# A helical minibinder against a lipocalin-like protein

The starting design is a 94-residue helical minibinder. Its target is a lipocalin-like domain-containing protein from Flavobacteriaceae, possibly represented here by a single domain.

Target sequence: MKKTLLLATTILVLFFSSCSSDDDNNSTPSSISILDKWWYDSNNYAGNIYFNSNGEYQQVVNLLGTNIPGSGSWTWIEQNSILKIENLTGLGQTIPTVWLKFTDVEEHSMTVQQSTDGTNYSVEVYYLDTDN

Starting binder: SNEELMEILKKKSPDKVMEHLLKGLRFAKKELEFYRKRKEKSGDEEEKENLQEQIEDTLANIYALRDFIRAFLAKYGPEDKKEKYDEEIREILQ

Predicted complex (target, then binder):
């Protein structure tokens, strides 16, 4: 069945500019929570994301001035490192599972990669906790 | 659904829509090349097989996006720019 996987990847799931080249290799052990605040794509292309501490996931994709909401539920697979989003729904479609991997989590920034198979992760997305 | 997306986009400037969609197509192509590079560098046969499946899924998404862009262009594209945009689609997918 040829579903509109494209819509899911474009609207509901994160998209990116090219892989960031130099990781400055200055990672700090993180105890910083990513929960209960909005995170904004630094390039203003991918959807903005929110992880509610009650297990609800929300995202908003701004498509040329129109905000397109998406929602689902999330749980940690590996605490503070990998979570899964289940039943990600928006634009009349549902994606059963998406995995997110977090790296370089800091007070006001983080790096996120996504996967639709739980094994292969996408190019990196840089998020900020302030809207650009 | 593609139908809901088309309903949203048809109300926007056709040039801005085409620019946005073509940017999305370029990003999808970059993601494809990212997976291809990872597969080429991998020494693990199980990882290579998983990446090949991801490559095939990404290609399917790229072709679905291409077809969506072409449908939008045909229905709502500025007549004097249809050929330019169609050429750009082909160039991106080279």

The binder's first helix lays L5, I8 and L9 against a largely nonpolar surface formed by target L7, I11, L63, T66 and I68. Just beyond it, binder K12 hydrogen-bonds to target T66 and the backbone of L64. The second helix runs from target L64 past Y45 and F16 to V123, and the third touches target N120 and L6.

All structures and binding effects described here are computed and would need to be confirmed by experiment. Each mutant is made from, and compared with, the baseline, meaning the best design so far.

## L9R

L9R ranks far lower than the starting design. Binder L9, in the first helix, rests against target L63, and with arginine there the complex has no reliable predicted arrangement. A likely reason is that a charged group is costly to bury against a leucine, which offers it no polar partner.

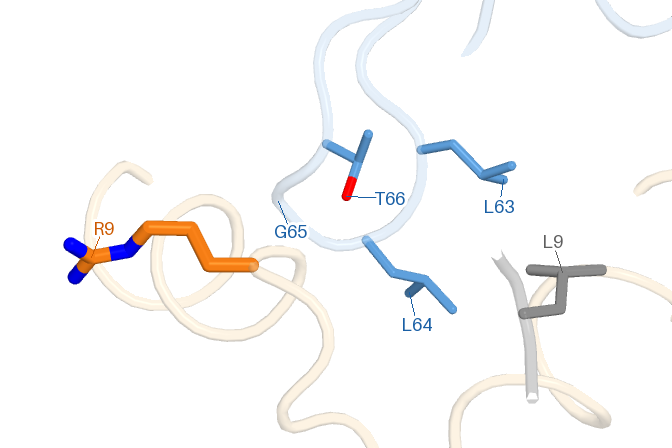
L9R laid onto the baseline pose near target L63, L64, G65 and T66, with the old side chain gray, the new one orange and target residues blue. These views use one predicted model apiece and draw its polar contacts as dashes; the text goes by what most predictions agree on, which may be fewer bonds.

## L5W

Tryptophan at binder position 5 comes out behind in the prediction. The original leucine touches target L7 and I11. The indole keeps L7, gives up I11 and reaches L63, I68 and L91, while binder I8 also meets target L91. Broader contact brings no benefit here, perhaps because the rigid ring disturbs the fit of the first helix.

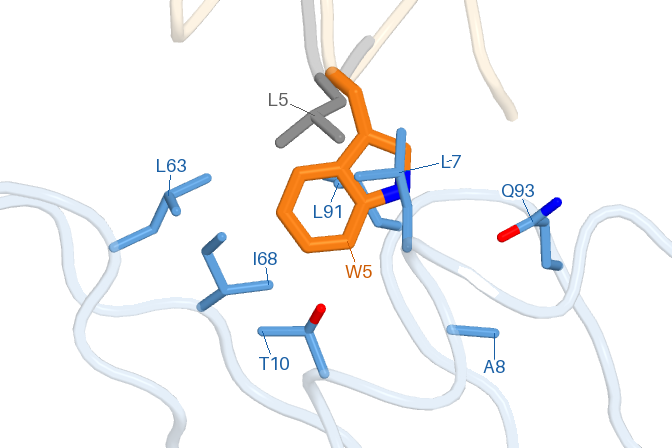
L5W with target L7, L63, I68 and L91.

## L51V

L51V is predicted to be tolerated, with essentially no change in rank. Leucine and valine alike only graze target N120 from the third helix, so shortening the side chain appears to sacrifice little. The starting design remains the baseline.

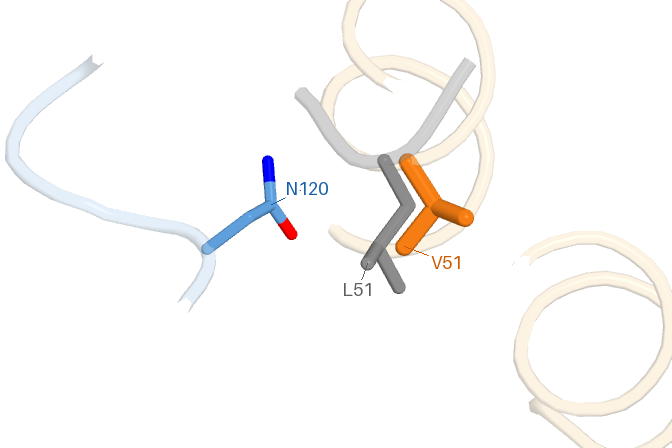
L51V beside target N120.

## L5E+N50S

The double mutant L5E+N50S ranks higher and becomes the baseline. In the first helix, position 5 trades target L7 and I11 for L91, which glutamate can meet with its methylene groups. In the third helix, N50 only brushes target N120, whereas S50 hydrogen-bonds to it, including through a backbone group. A small hydroxyl side chain may allow a closer polar fit, but neither edit is tested alone, so the credit cannot be divided.

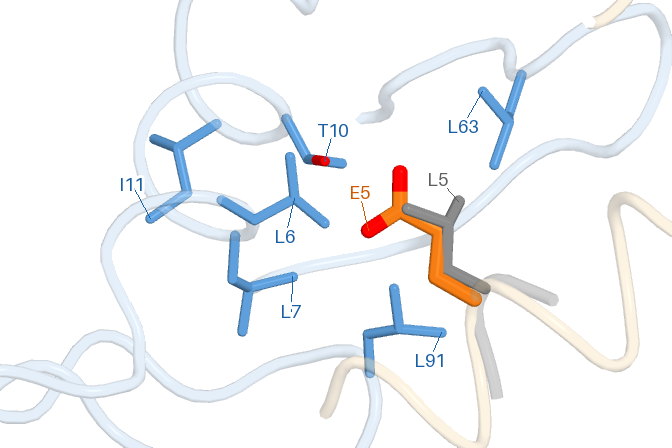
L5E with target L6, L7, I11, L63 and L91.

## S1F+L9I

Together, S1F+L9I are predicted to be severely damaging, and no dependable binding pose emerges. In the baseline, binder S1 shares a backbone hydrogen bond with target L91, and binder L9 touches target L63. Phenylalanine adds bulk at the terminus, while isoleucine branches closer to the helix backbone than leucine does. Either could upset the fit, although the L9R result makes position 9 a reasonable suspect.

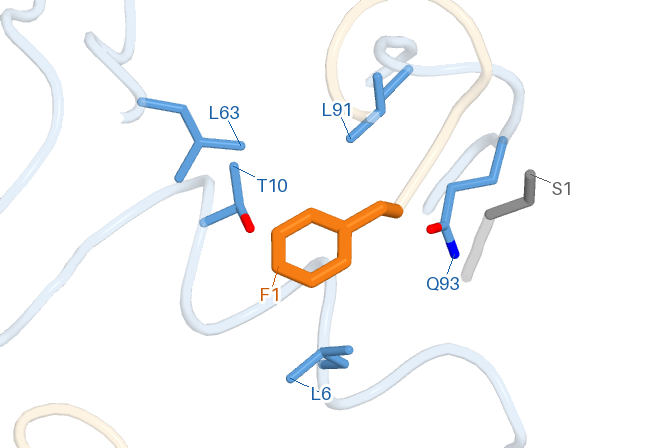
S1F laid onto the baseline pose near target L6, L63, L91 and Q93.

## N2L

N2L leaves the ranking about where it was. At the start of the first helix, leucine turns asparagine's glancing contact with target L6 into a fuller one. The pairing is chemically sensible, but may be too peripheral to matter, and the edit is not kept.

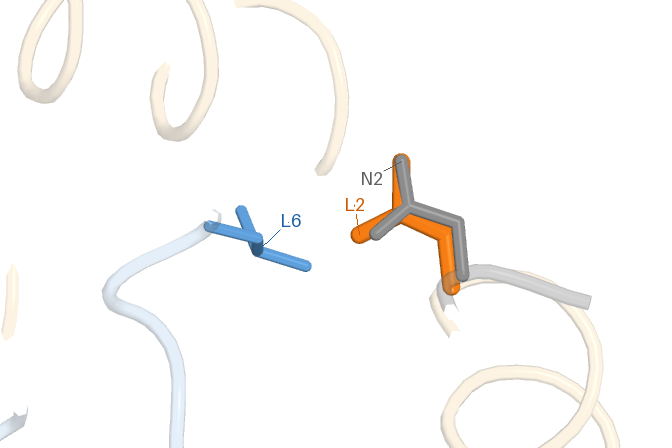
N2L beside target L6.

## Y35W

Y35W is predicted to be advantageous and joins the baseline. From the second helix, tyrosine touches target Y121, whereas the larger indole spans N120, Y121 and S122. Binder E31 gains a hydrogen bond to target S122, and binder Q54 gains one to target D117, although binder S50 loses its backbone hydrogen bond to target N120. The broad ring probably covers this loop better and helps seat the neighboring polar groups.

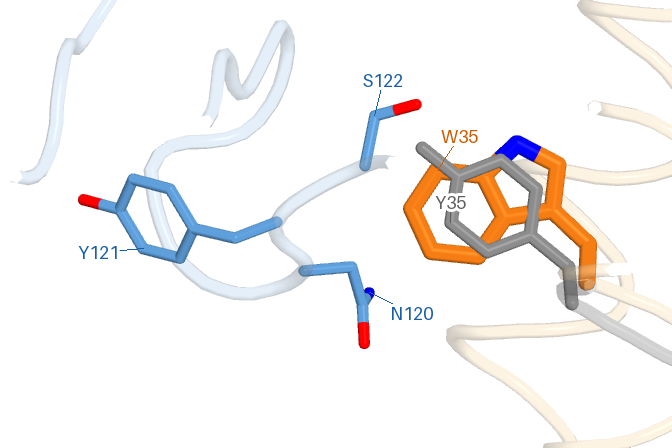
Y35W with target N120, Y121 and S122.

## E31Q

With E31Q, the design comes out level with the baseline. Glutamate in the second helix hydrogen-bonds to target S122. Glutamine instead lies against S122 and V123 and bonds to the V123 backbone. Binder R38 loses its hydrogen bond to the backbone of target Y121, and binder N61 shifts from target T4 to L5. These exchanges seem to cancel, suggesting that the negative charge is dispensable. E31 stays.

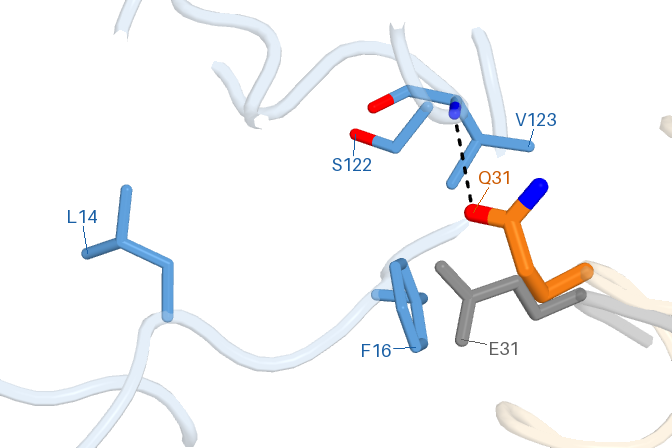
E31Q with target L14, F16, S122 and V123.

## N61Y

The prediction treats N61Y as neutral. This third-helix position faces the target's N-terminal segment, where asparagine touches T4 and tyrosine touches L5 instead. Meanwhile, binder L65 and F68 both lose target L6. The ring seems to relocate contact without improving it, and is not carried forward.

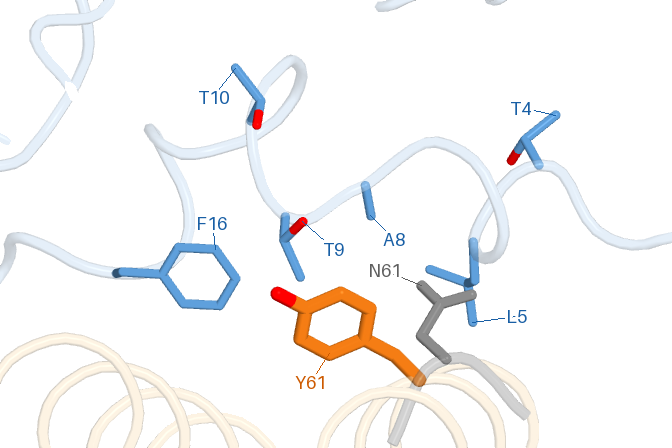
N61Y with target T4, L5, A8 and F16.

## K16E

K16E is predicted to be tolerated, with no appreciable gain or loss. Both side chains only skim target L64 from the second helix, which may explain why reversing the charge matters so little. Binder N61 also loses target T4, and binder L65 and F68 lose target L6, without evident cost. The baseline keeps K16.

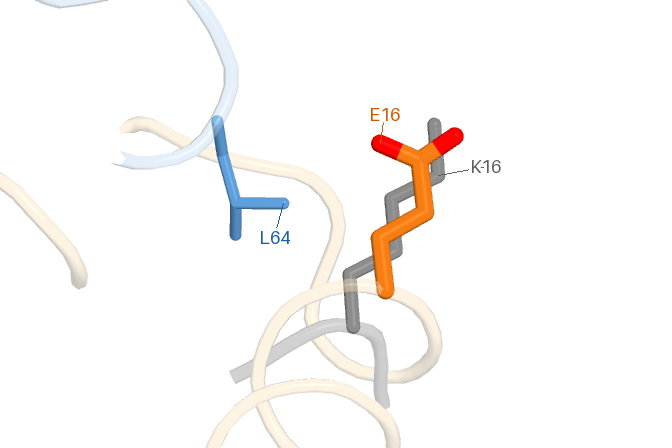
K16E beside target L64.

## H20N+N61H

H20N+N61H comes out far behind in the prediction, with no trustworthy placement of the binder. In the baseline, binder H20 nestles among target Y45, L63 and L64, while binder N61 touches target T4. Asparagine lacks the flat ring with which histidine bridges those aromatic and aliphatic side chains. Since position 61 accepts tyrosine, H20N is the likelier cause, but the pair cannot establish that.

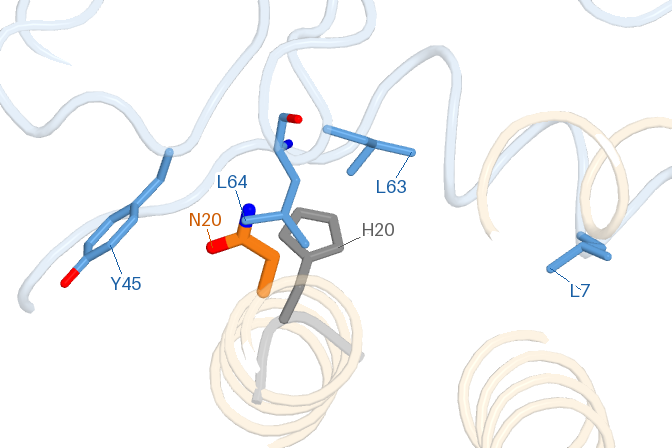
H20N with target L7, Y45, L63 and L64.

## E31I+Q54E

The mutant E31I+Q54E ranks much lower, and its pose cannot be predicted with confidence. Isoleucine has no side-chain group to replace the hydrogen bond from binder E31 to target S122. Binder Q54 bonds to target D117 and touches N120, so glutamate there would remove a donor and bring like charges together. Both edits could harm recognition of the same loop, and their effects are not separated.

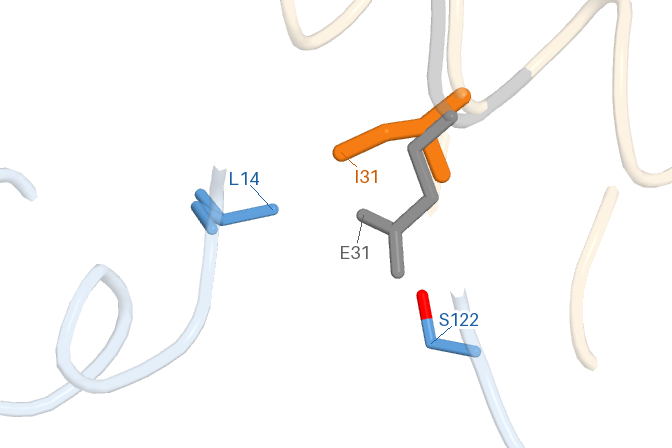
E31I laid onto the baseline pose near target L14 and S122.

## E5Y+Q54K

E5Y+Q54K is predicted to be damaging. Binder position 5 keeps target L91 but exchanges L6 for L63. Binder K54 still touches target N120, but hydrogen-bonds to T116 instead of D117, forming no salt bridge despite its charge. Binder E31 loses its bond to target S122, and binder N61 loses target T4. The result echoes that of the other large ring at position 5, tryptophan, though either edit could be responsible.

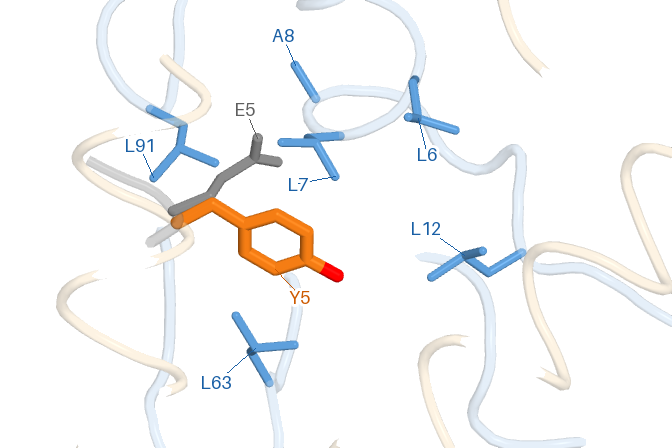
E5Y with target L6, L7, L63 and L91.

## Q54N

Shortening the amide with Q54N ranks lower. Binder N54 keeps the hydrogen bond to target D117, and binder S50 gains one to the same residue, but position 54 no longer touches target N120. The bond from binder E31 to target S122 disappears, as does the contact of binder N61 with target T4. Glutamine apparently combines the right donor with enough length to engage D117 and N120 together, which none of its replacements is modelled to do.

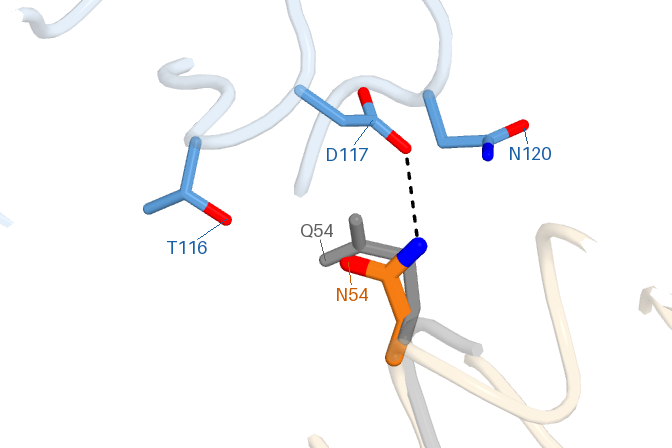
Q54N with target T116, D117 and N120.

## F27Y

F27Y comes out ahead in the prediction and enters the baseline. In the second helix, phenylalanine touches target L14, F15 and Y45, whereas tyrosine sits against F16 and Y45. Binder N61 gains target L5, and binder F68 loses target L6. The added hydroxyl may favor a different seating of the ring among the target's aromatics, but it has no identified hydrogen bond, so the contacts do not fully explain the gain.

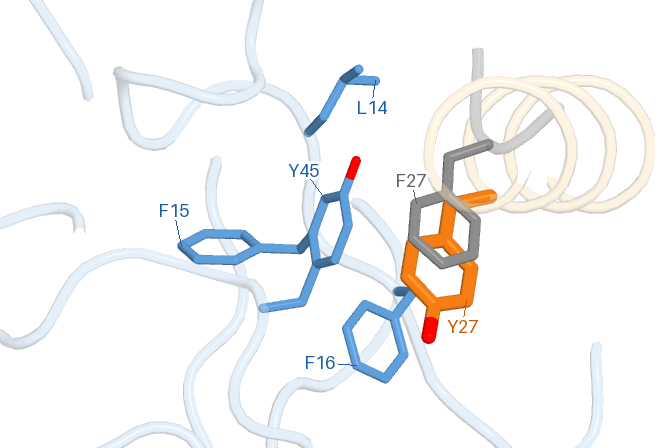
F27Y with target L14, F15, F16 and Y45.

## K12H

K12H is predicted to be strongly damaging. From the loop after the first helix, histidine still touches target L64 and bonds to its backbone, but loses lysine's hydrogen bond to T66. Farther away, binder H20 loses a backbone hydrogen bond with target Y45, and binder E31 loses its bond to target S122. Lysine's long, flexible chain probably lets it engage L64 and T66 at once, helping to position the rest of the binder.

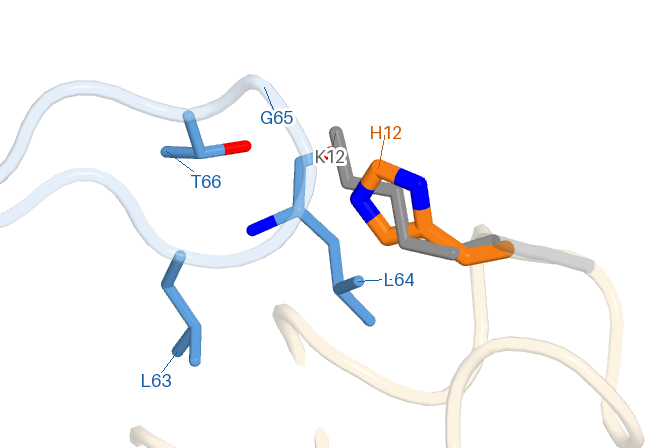
K12H with target L63, L64, G65 and T66.

## N61F

N61F ranks about the same as the baseline and is not adopted. Binder N61 now lies against target L5 and hydrogen-bonds to its backbone, while phenylalanine makes only faint contact with target T4, L6 and L7. Binder I8 also loses target L63. As with tyrosine, the small effect suggests that little depends on the exact contacts at this position.

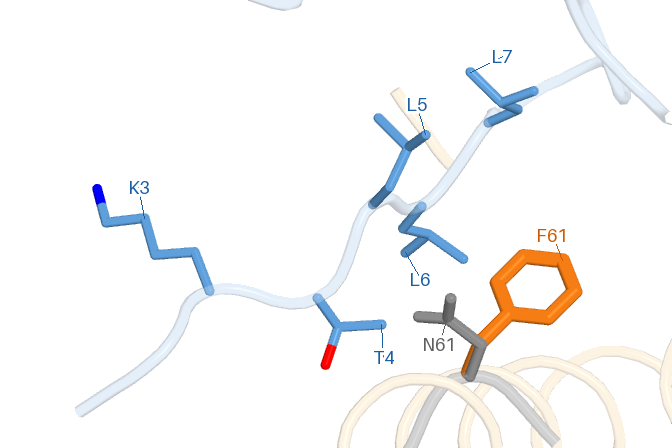
N61F with target T4, L5, L6 and L7.

## The resulting design

The best design carries L5E+N50S, Y35W and F27Y. It ranks far higher than the starting design, and its interface is predicted with confidence.

Final binder: SNEEEMEILKKKSPDKVMEHLLKGLRYAKKELEFWRKRKEKSGDEEEKESLQEQIEDTLANIYALRDFIRAFLAKYGPEDKKEKYDEEIREILQ

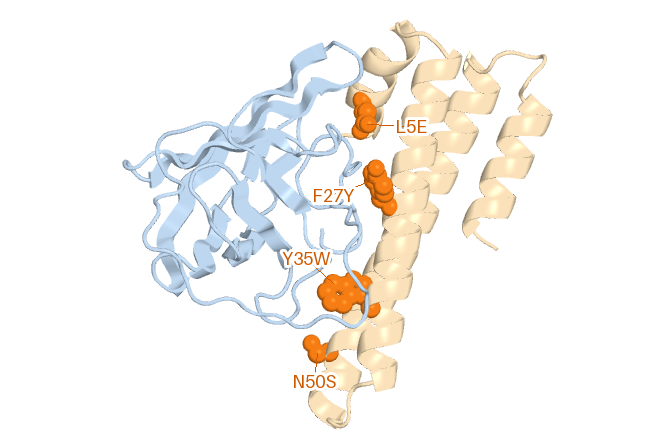
The whole final complex, with the target pale blue, the binder pale orange and side chains that differ from the start as orange spheres.

## What the target wants from a binder

Around target L63 to T66, the predictions favor leucine at binder position 9 and lysine at 12, accompanied by I8 and V17. Binder H20 links this patch to target Y45 and appears worth preserving, although it is only changed as part of a pair. Beside target F16 and Y45, tyrosine is preferred to phenylalanine at binder position 27.

Along the target loop from D117 to V123, the predictions favor a broad ring with well-placed polar neighbors: tryptophan at binder position 35, glutamine at 54, and glutamate or glutamine at 31. Binder S50 is favored jointly with E5.

The changes to avoid are arginine at binder position 9, histidine at 12, a shorter amide at 54 and tryptophan at 5. Charge at 54 and tyrosine at 5 also look unfavorable, on evidence from double mutants only. The single edits at binder positions 2, 16, 51 and 61 make little predicted difference, so extra contact appears to pay only where the side chain also suits the local shape and chemistry.